# A nanobody interface with yeast TFIID subunit 14

The target was transcription initiation factor TFIID subunit 14 from *Saccharomyces cerevisiae*, and the binder was a nanobody of 121 residues.

Target segment: SVKGSVDLEKLAFGLTKLNEDDLVGVVQMVTDNKTPEMNVTNNVEEGEFIIDLYSLPEGLLKSLWDYVKKNT

Starting nanobody: QVQLVESGGGLVQAGDSLRLSCAASGLTISNYGLGWFRQAPGREREFVASISTDGRTSYGTDSVKGRFAISRDNAKNTMYLQMNSLKPEDTAVYYCAAILRAYNTDIIVYWGQGTQVTVSS

This is the structural model for those sequences.
């Protein structure tokens, strides 16, 4: 699926290829740019962060895609 | 075309059990983590349960963990949520999701359309 100019499946695969330190950057970027429409869950009890890419605004998706390309 | 289709919802009484199914087409579920989420009217969508490719499970709250059980049957390309001892607070639309996991971050790649579960007191 594509949202704006970003292929969400490619973004998802790219995110899985980041090392742990770079993935922390993704979590911070999503958290810093959170809007009410975003569906993002910090499951502290299980130590998990859950990102629903479909709920992210197009600008943030583009930033995440650029980040993935730079760091993979 | 990828589809995740939930079934098994309905109207039940408190204390009853339901088994939800999530049938996949256009993707091979053995390559994905899978999850269940729910959304009650006027509330944000919340995490219910997930199961990794190798069968490890996680649950959103202690109340759910003791009553609900997520499972997968890769041969049938289907995931399940067994819901026991249902309470009115479990009333919601339940969604299945296909998940790619990076370390401790779950990235949702596909959603189902949802199935309504209504629990009357």
């Amino acid at each position: 699926s594509v949202k704006g100019s970003v292929d969400l499946e490619k973004l998802a695969f790219g995110l899985t290829k980041l090392n742990e330190d770079d993935l922390v950057g993704v979590v911070q970027m999503v958290t810093d740019n959170k809007t009410p429409e975003m569906n993002v869950t910090n499951n502290v009890e299980e130590g998990e962060f859950i990102i629903d890419l479909y709920s992210l605004p197009e600008g943030l998706l583009k930033s995440l895609w650029d980040y993935v390309k730079k760091n993979t | 075309q990828v589809q995740l289709v939930e079934s098994g919802g309905g109207l039940v009484q408190a204390g009853d059990s339901l088994r939800l199914s999530c049938a996949a087409s256009g993707l091979t579920i053995s390559n994905y983590g899978l999850g269940w989420f729910r959304q009650a009217p006027g509330r944000e969508r919340e995490f219910v349960a997930s199961i990794s490719t190798d069968g490890r499970t996680s649950y959103g709250t202690d109340s759910v963990k003791g009553r609900f059980a997520i499972s997968r049957d890769n041969a049938k390309n289907t995931m399940y949520l067994q819901m026991n001892s249902l309470k009115p607070e479990d009333t919601a639309v339940y969604y299945c999701a296909a998940i790619l996991r990076a370390y401790n971050t779950d990235i949702i790649v596909y959603w189902g359309q949802g199935t309504q579960v209504t629990v009357s007191s």

The site combined a helical surface, including target A12, F13, T16 and L23, with a strand running from G47 to D52. The binder engaged both mainly through its third complementarity-determining region, CDR3. Numbering is sequential along each chain and follows no antibody scheme. Nothing was measured in a laboratory: every structure and outcome was a computational prediction.

## The CDR3 strand and its flanks

The first variant combined T28D, T105M and D106L. Binder T28 had no stable contact, T105 lay against target F49 and I51, and D106 paired with their backbone while touching I50 close to E48. These substitutions strengthened predicted binding, and the variant became the current lead. M105 reached target L23, V26 and I51, L106 kept the pairing and covered E48 and I50, and D28 remained unengaged. Binder S58 gained a hydrogen bond to target E48, while Y103 lost one to E20. Relief of charge repulsion and added hydrophobic burial were plausible causes, although no substitution was isolated.

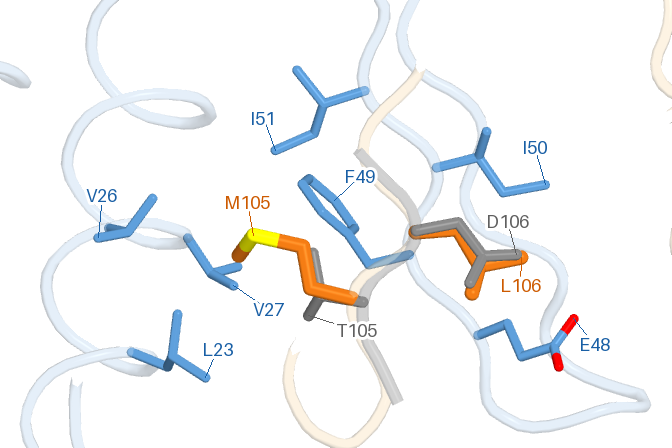
D106L and T105M (old side chains gray, new ones orange) with target L23, V26, V27 and E48 to I51 (blue). These views use one predicted model apiece and draw its polar contacts as dashes; the text counts only contacts that most of the models share.

Y110L replaced a tyrosine resting against target E9. Under this substitution, the modelled interface became neither stronger nor weaker, and the lead was unchanged. Leucine made no lasting contact, suggesting that the ring's packing contributed little.

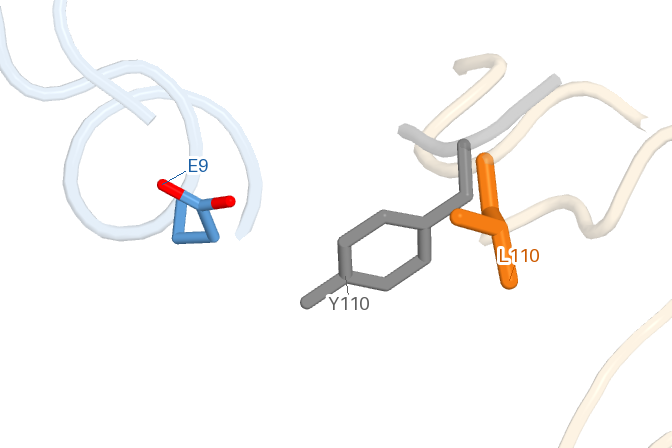
Y110L beside target E9.

S58T and A102L altered a CDR2 serine that touched target E46 and hydrogen-bonded to E48, and an alanine against target L23. With this pair, the binder was predicted to bind about as well as before, so neither was kept. T58 added packing against target E48, and L102 against T16 and L18. The extra bulk was apparently accommodated without benefit.

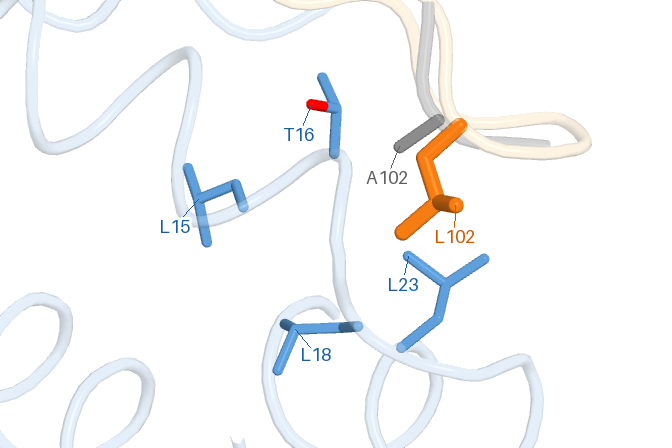
A102L among target L15, T16, L18 and L23.

R101H exchanged an arginine that formed a salt bridge with target E48. Computed binding moved neither up nor down, and arginine stayed. Histidine only grazed target T16, so the bridge appeared dispensable.

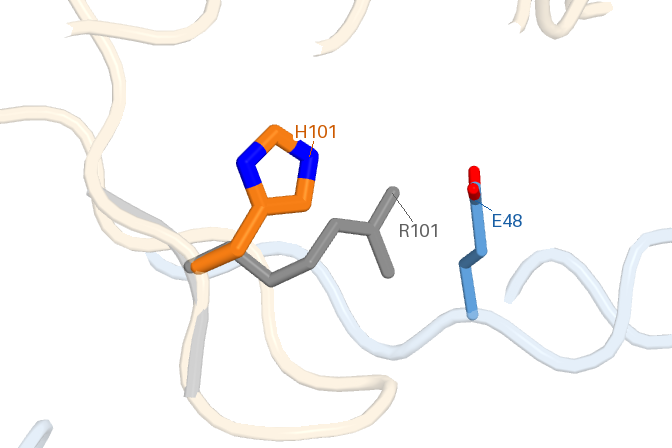
R101H with target E48.

## Side chains along the paired strands

S50T, L100I and L106F were introduced together. Binder S50 had brushed target E48, L100 had covered A12, F13 and T16, and L106 had lain across E48 and I50. The combination was expected to weaken the complex and was set aside. T50 had no persistent contact, I100 retained only target F13, and F106 kept leucine's partners. Binder M105 gained target F49, but S58 lost its packing on E46 and R101 its salt bridge. Reduced coverage of the helix may have contributed, though the three effects could not be separated.

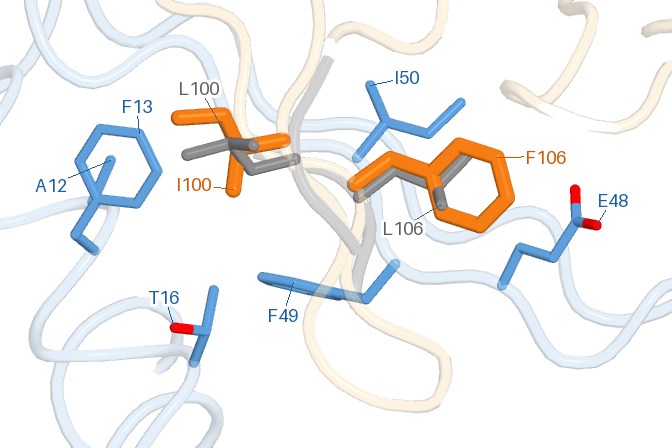
L106F and L100I with target A12, F13, T16 and E48 to I50.

M105Q and L106R changed the methionine against target L23, V26 and I51 and the leucine over E48 and I50. These substitutions greatly weakened predicted binding and were discarded. The binder could no longer be placed reliably, leaving its contacts unknown. Polar groups were probably costly to bury here.

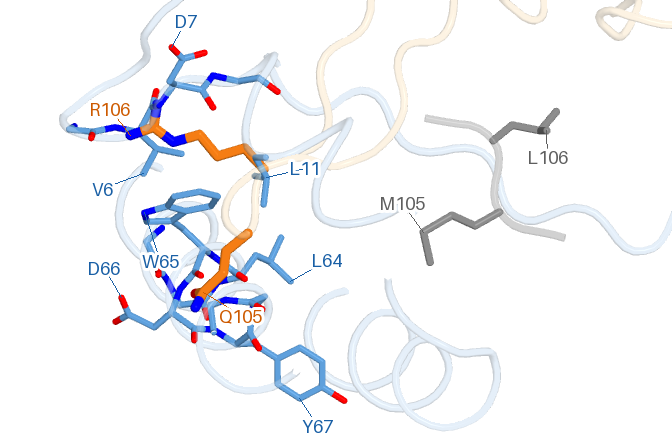
M105Q and L106R overlaid on the lead's pose, with target S5 to L8, L11 and K62 to K69.

Another variant combined M105T and L106R at those same positions with I108V, whose isoleucine had touched target I50 and D52 and paired with the backbone of I51. Under these substitutions, the modelled interface became far weaker, and the lead stood. No dependable binding arrangement emerged. Because the starting design had accommodated T105, suspicion fell more on the other two changes.

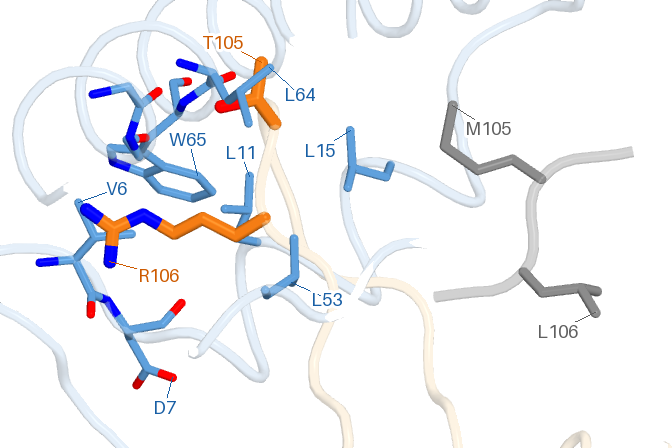
M105T and L106R overlaid on the lead's pose, with target residues including L11, L15, L53 and L64.

L106R was then made alone, replacing the leucine over target E48 and I50. The binder ended up binding far worse in the prediction, and leucine was retained. The binding geometry was again uncertain, and this substitution alone could have accounted for the two preceding losses. Despite the nearby target glutamate, a long cationic side chain seemed poorly suited to the space over I50.

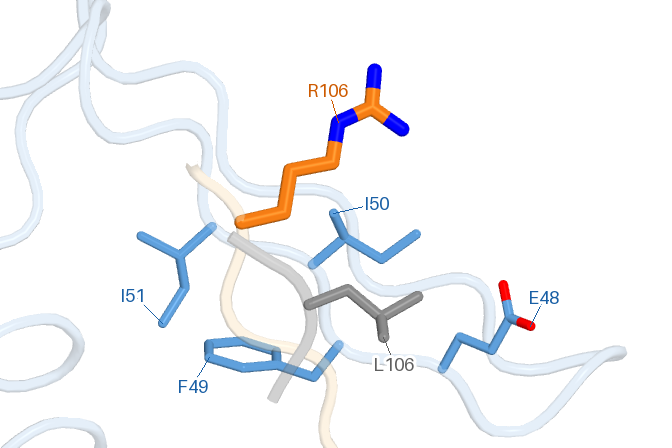
L106R with target E48, F49, I50 and I51.

Y103K, I108M and V109L came together. Binder Y103 had contacted target N19, E20 and L23, I108 had rested on I50 and D52, and V109 had skimmed E9 and A12. Relative to the current lead, computed binding moved downward, and none was adopted. K103 kept tyrosine's partners, M108 added packing on target I51, and L109 settled against E9, while binder N104 lost its hydrogen bond to target G47. These largely preserved contacts did not clearly explain the decline.

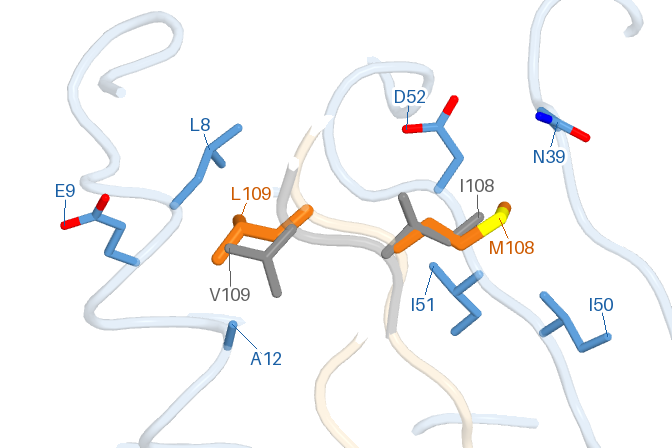
I108M and V109L with target L8, E9, A12, N39 and I50 to D52.

M105L replaced only the methionine touching target L23, V26 and I51. It was expected to strengthen the complex, and this variant became the current lead. L105 sat against target F49 and I51, and binder I107 also gained contact with I51. A branched, less flexible hydrophobic side chain may have fitted the strand more economically.

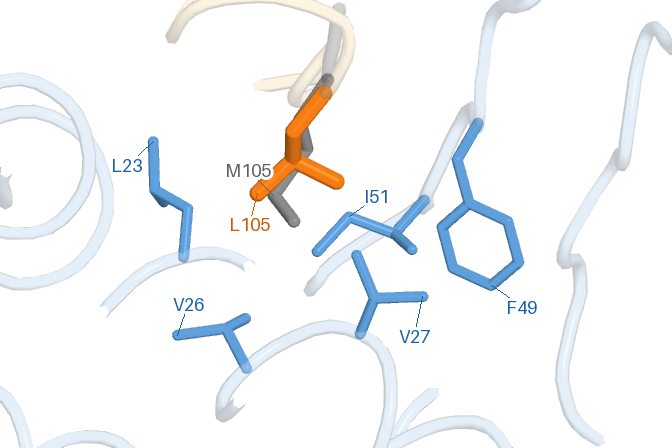
M105L among target L23, V26, V27, F49 and I51.

## The helical face

Y110R substituted the tyrosine lying against target E9. This change weakened predicted binding and was not carried forward. Arginine formed a salt bridge with E9, but binder V109 lost its packing on target A12. The new ion pair may not have repaid its desolvation cost and the disturbance next door.

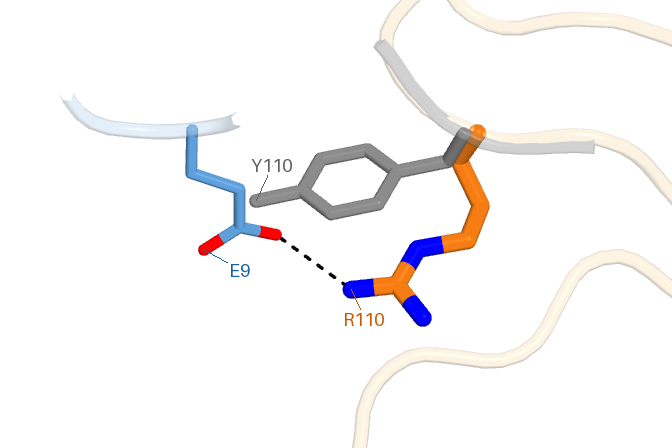
Y110R beside target E9.

Y32H, S58T and L100N spanned all three binding loops. Binder Y32 had lightly touched target F13, S58 had engaged E46 and E48, and L100 had covered A12, F13 and T16. Under this combination, the modelled interface became much weaker, leaving the lead in place. No trustworthy complex was obtained. Since S58T had appeared earlier in a neutral variant, placing polar asparagine on a largely hydrophobic patch was the likeliest cause, though unproven.

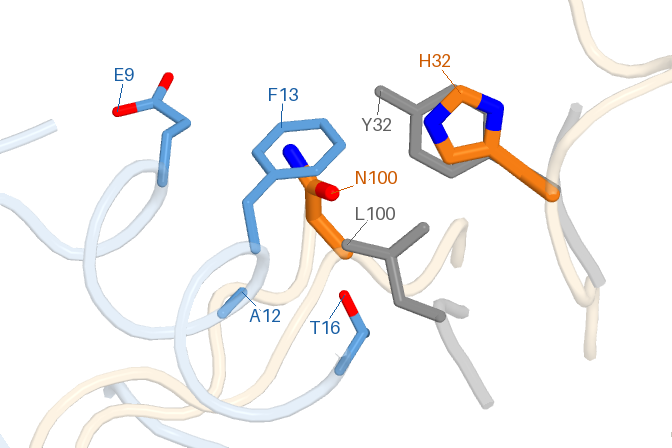
L100N and Y32H overlaid on the lead's pose, with target E9, A12, F13 and T16.

L100K and I107L changed that same leucine and an isoleucine nestled among target A12, L15, I51 and L53. As for this pair, the binder was predicted to bind far worse, and both were dropped. Its position on the target was unresolved. The result again suggested a need for nonpolar character at position 100, although altered branching at 107 could also have mattered.

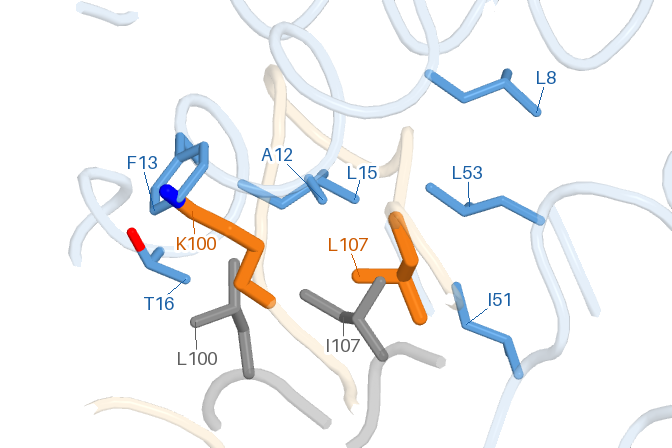
I107L and L100K overlaid on the lead's pose, with target residues including A12, F13, L15, I51 and L53.

## Between the helices and the strand

A102I, N104M and V109F were combined next. Binder A102 had touched target T16 and L23, N104 had paired with the backbone of F49, and V109 had contacted E9 and A12 while its backbone bonded to Y54. Computed binding fell below that of the lead, which was retained. I102 and M104 preserved their contacts, whereas F109 kept the hydrogen bond but shifted onto target F13. Binder Y32 and R101 gained packing on target F13 and E48, respectively, while Y103 lost N19 and I107 lost I51. The larger side chains may collectively have displaced the loop.

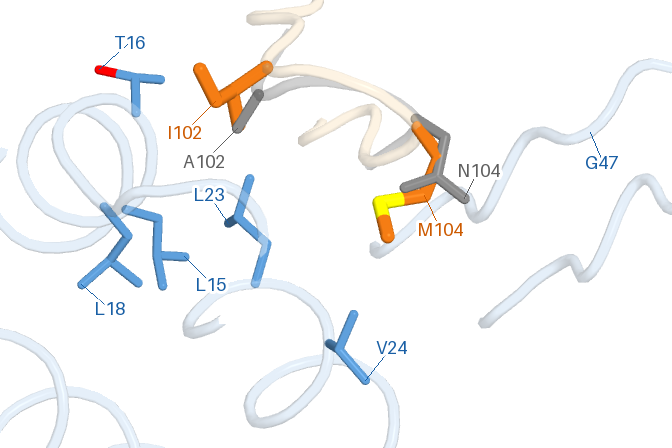
N104M and A102I with target L15, T16, L18, L23, V24 and G47.

S50T and L105V replaced the serine that grazed target E48 and the leucine against F49 and I51. The pair was expected to strengthen the complex and entered the current lead. T50 lightly touched target E48 and I50, V105 bridged L23 and I51, and binder I107 lost contact with I51. Valine's preference for strand conformations might have helped, but its effect was not separated from that of T50.

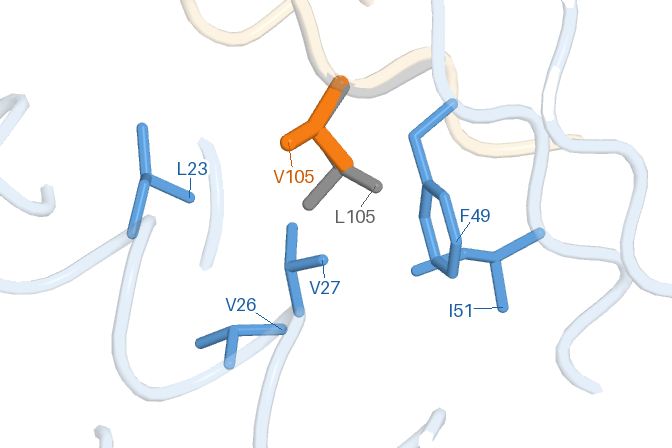
L105V among target L23, V26, V27, F49 and I51.

I108V shortened the isoleucine resting on target I50 and D52. It left predicted binding essentially as it was, and isoleucine remained. Valine lost that packing but kept the backbone hydrogen bond to target I51, suggesting that the pairing mattered more than the extra methyl group.

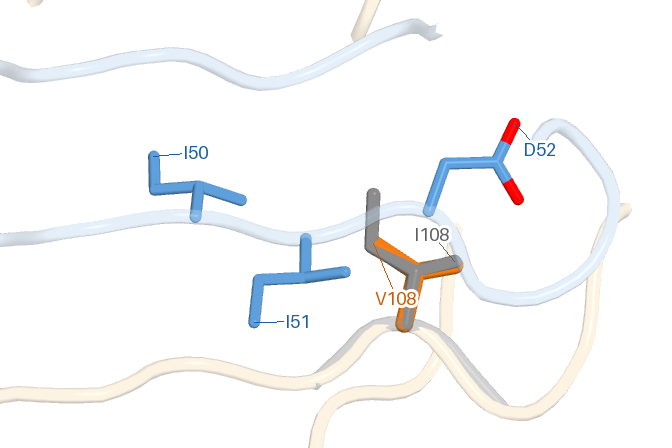
I108V with target I50, I51 and D52.

## The interface as a whole

The best design carried T28D, S50T, T105V and D106L, and its predicted binding was far better than that of the starting nanobody.

Final sequence: QVQLVESGGGLVQAGDSLRLSCAASGLDISNYGLGWFRQAPGREREFVATISTDGRTSYGTDSVKGRFAISRDNAKNTMYLQMNSLKPEDTAVYYCAAILRAYNVLIIVYWGQGTQVTVSS

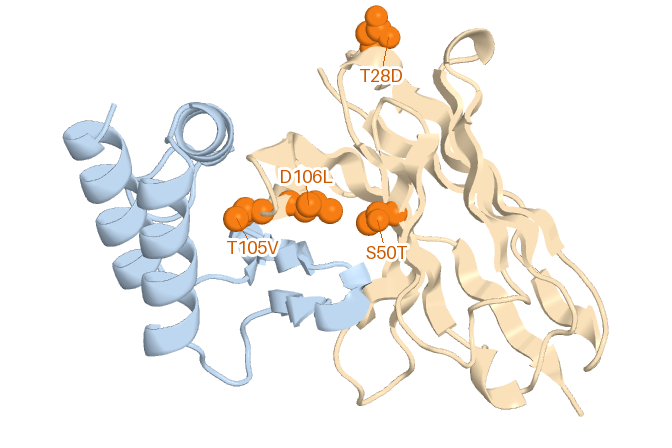
The final complex, with the target pale blue, the binder pale orange and side chains differing from the start as orange spheres.

The predictions favored a CDR3 whose backbone at positions 104, 106 and 108 paired with target F49 and I51, supported by moderately sized hydrophobic side chains. These included valine or leucine at 105 against target I51, leucine at 106 over I50, leucine at 100 on A12 and F13, and isoleucine at 107 beside L15 and L53. Binder Y103 and framework F47 and W111 extended the interface, although their individual contributions were untested.

The clearest feature to avoid was arginine at binder position 106. Variants with polar residues at 100, or with several enlarged CDR3 side chains, also fared poorly. Salt bridges offered little predicted benefit: removing the one at 101 was neutral, and introducing one at 110 accompanied a loss. Overall, the modelled site favored compact nonpolar packing around an intact strand pairing.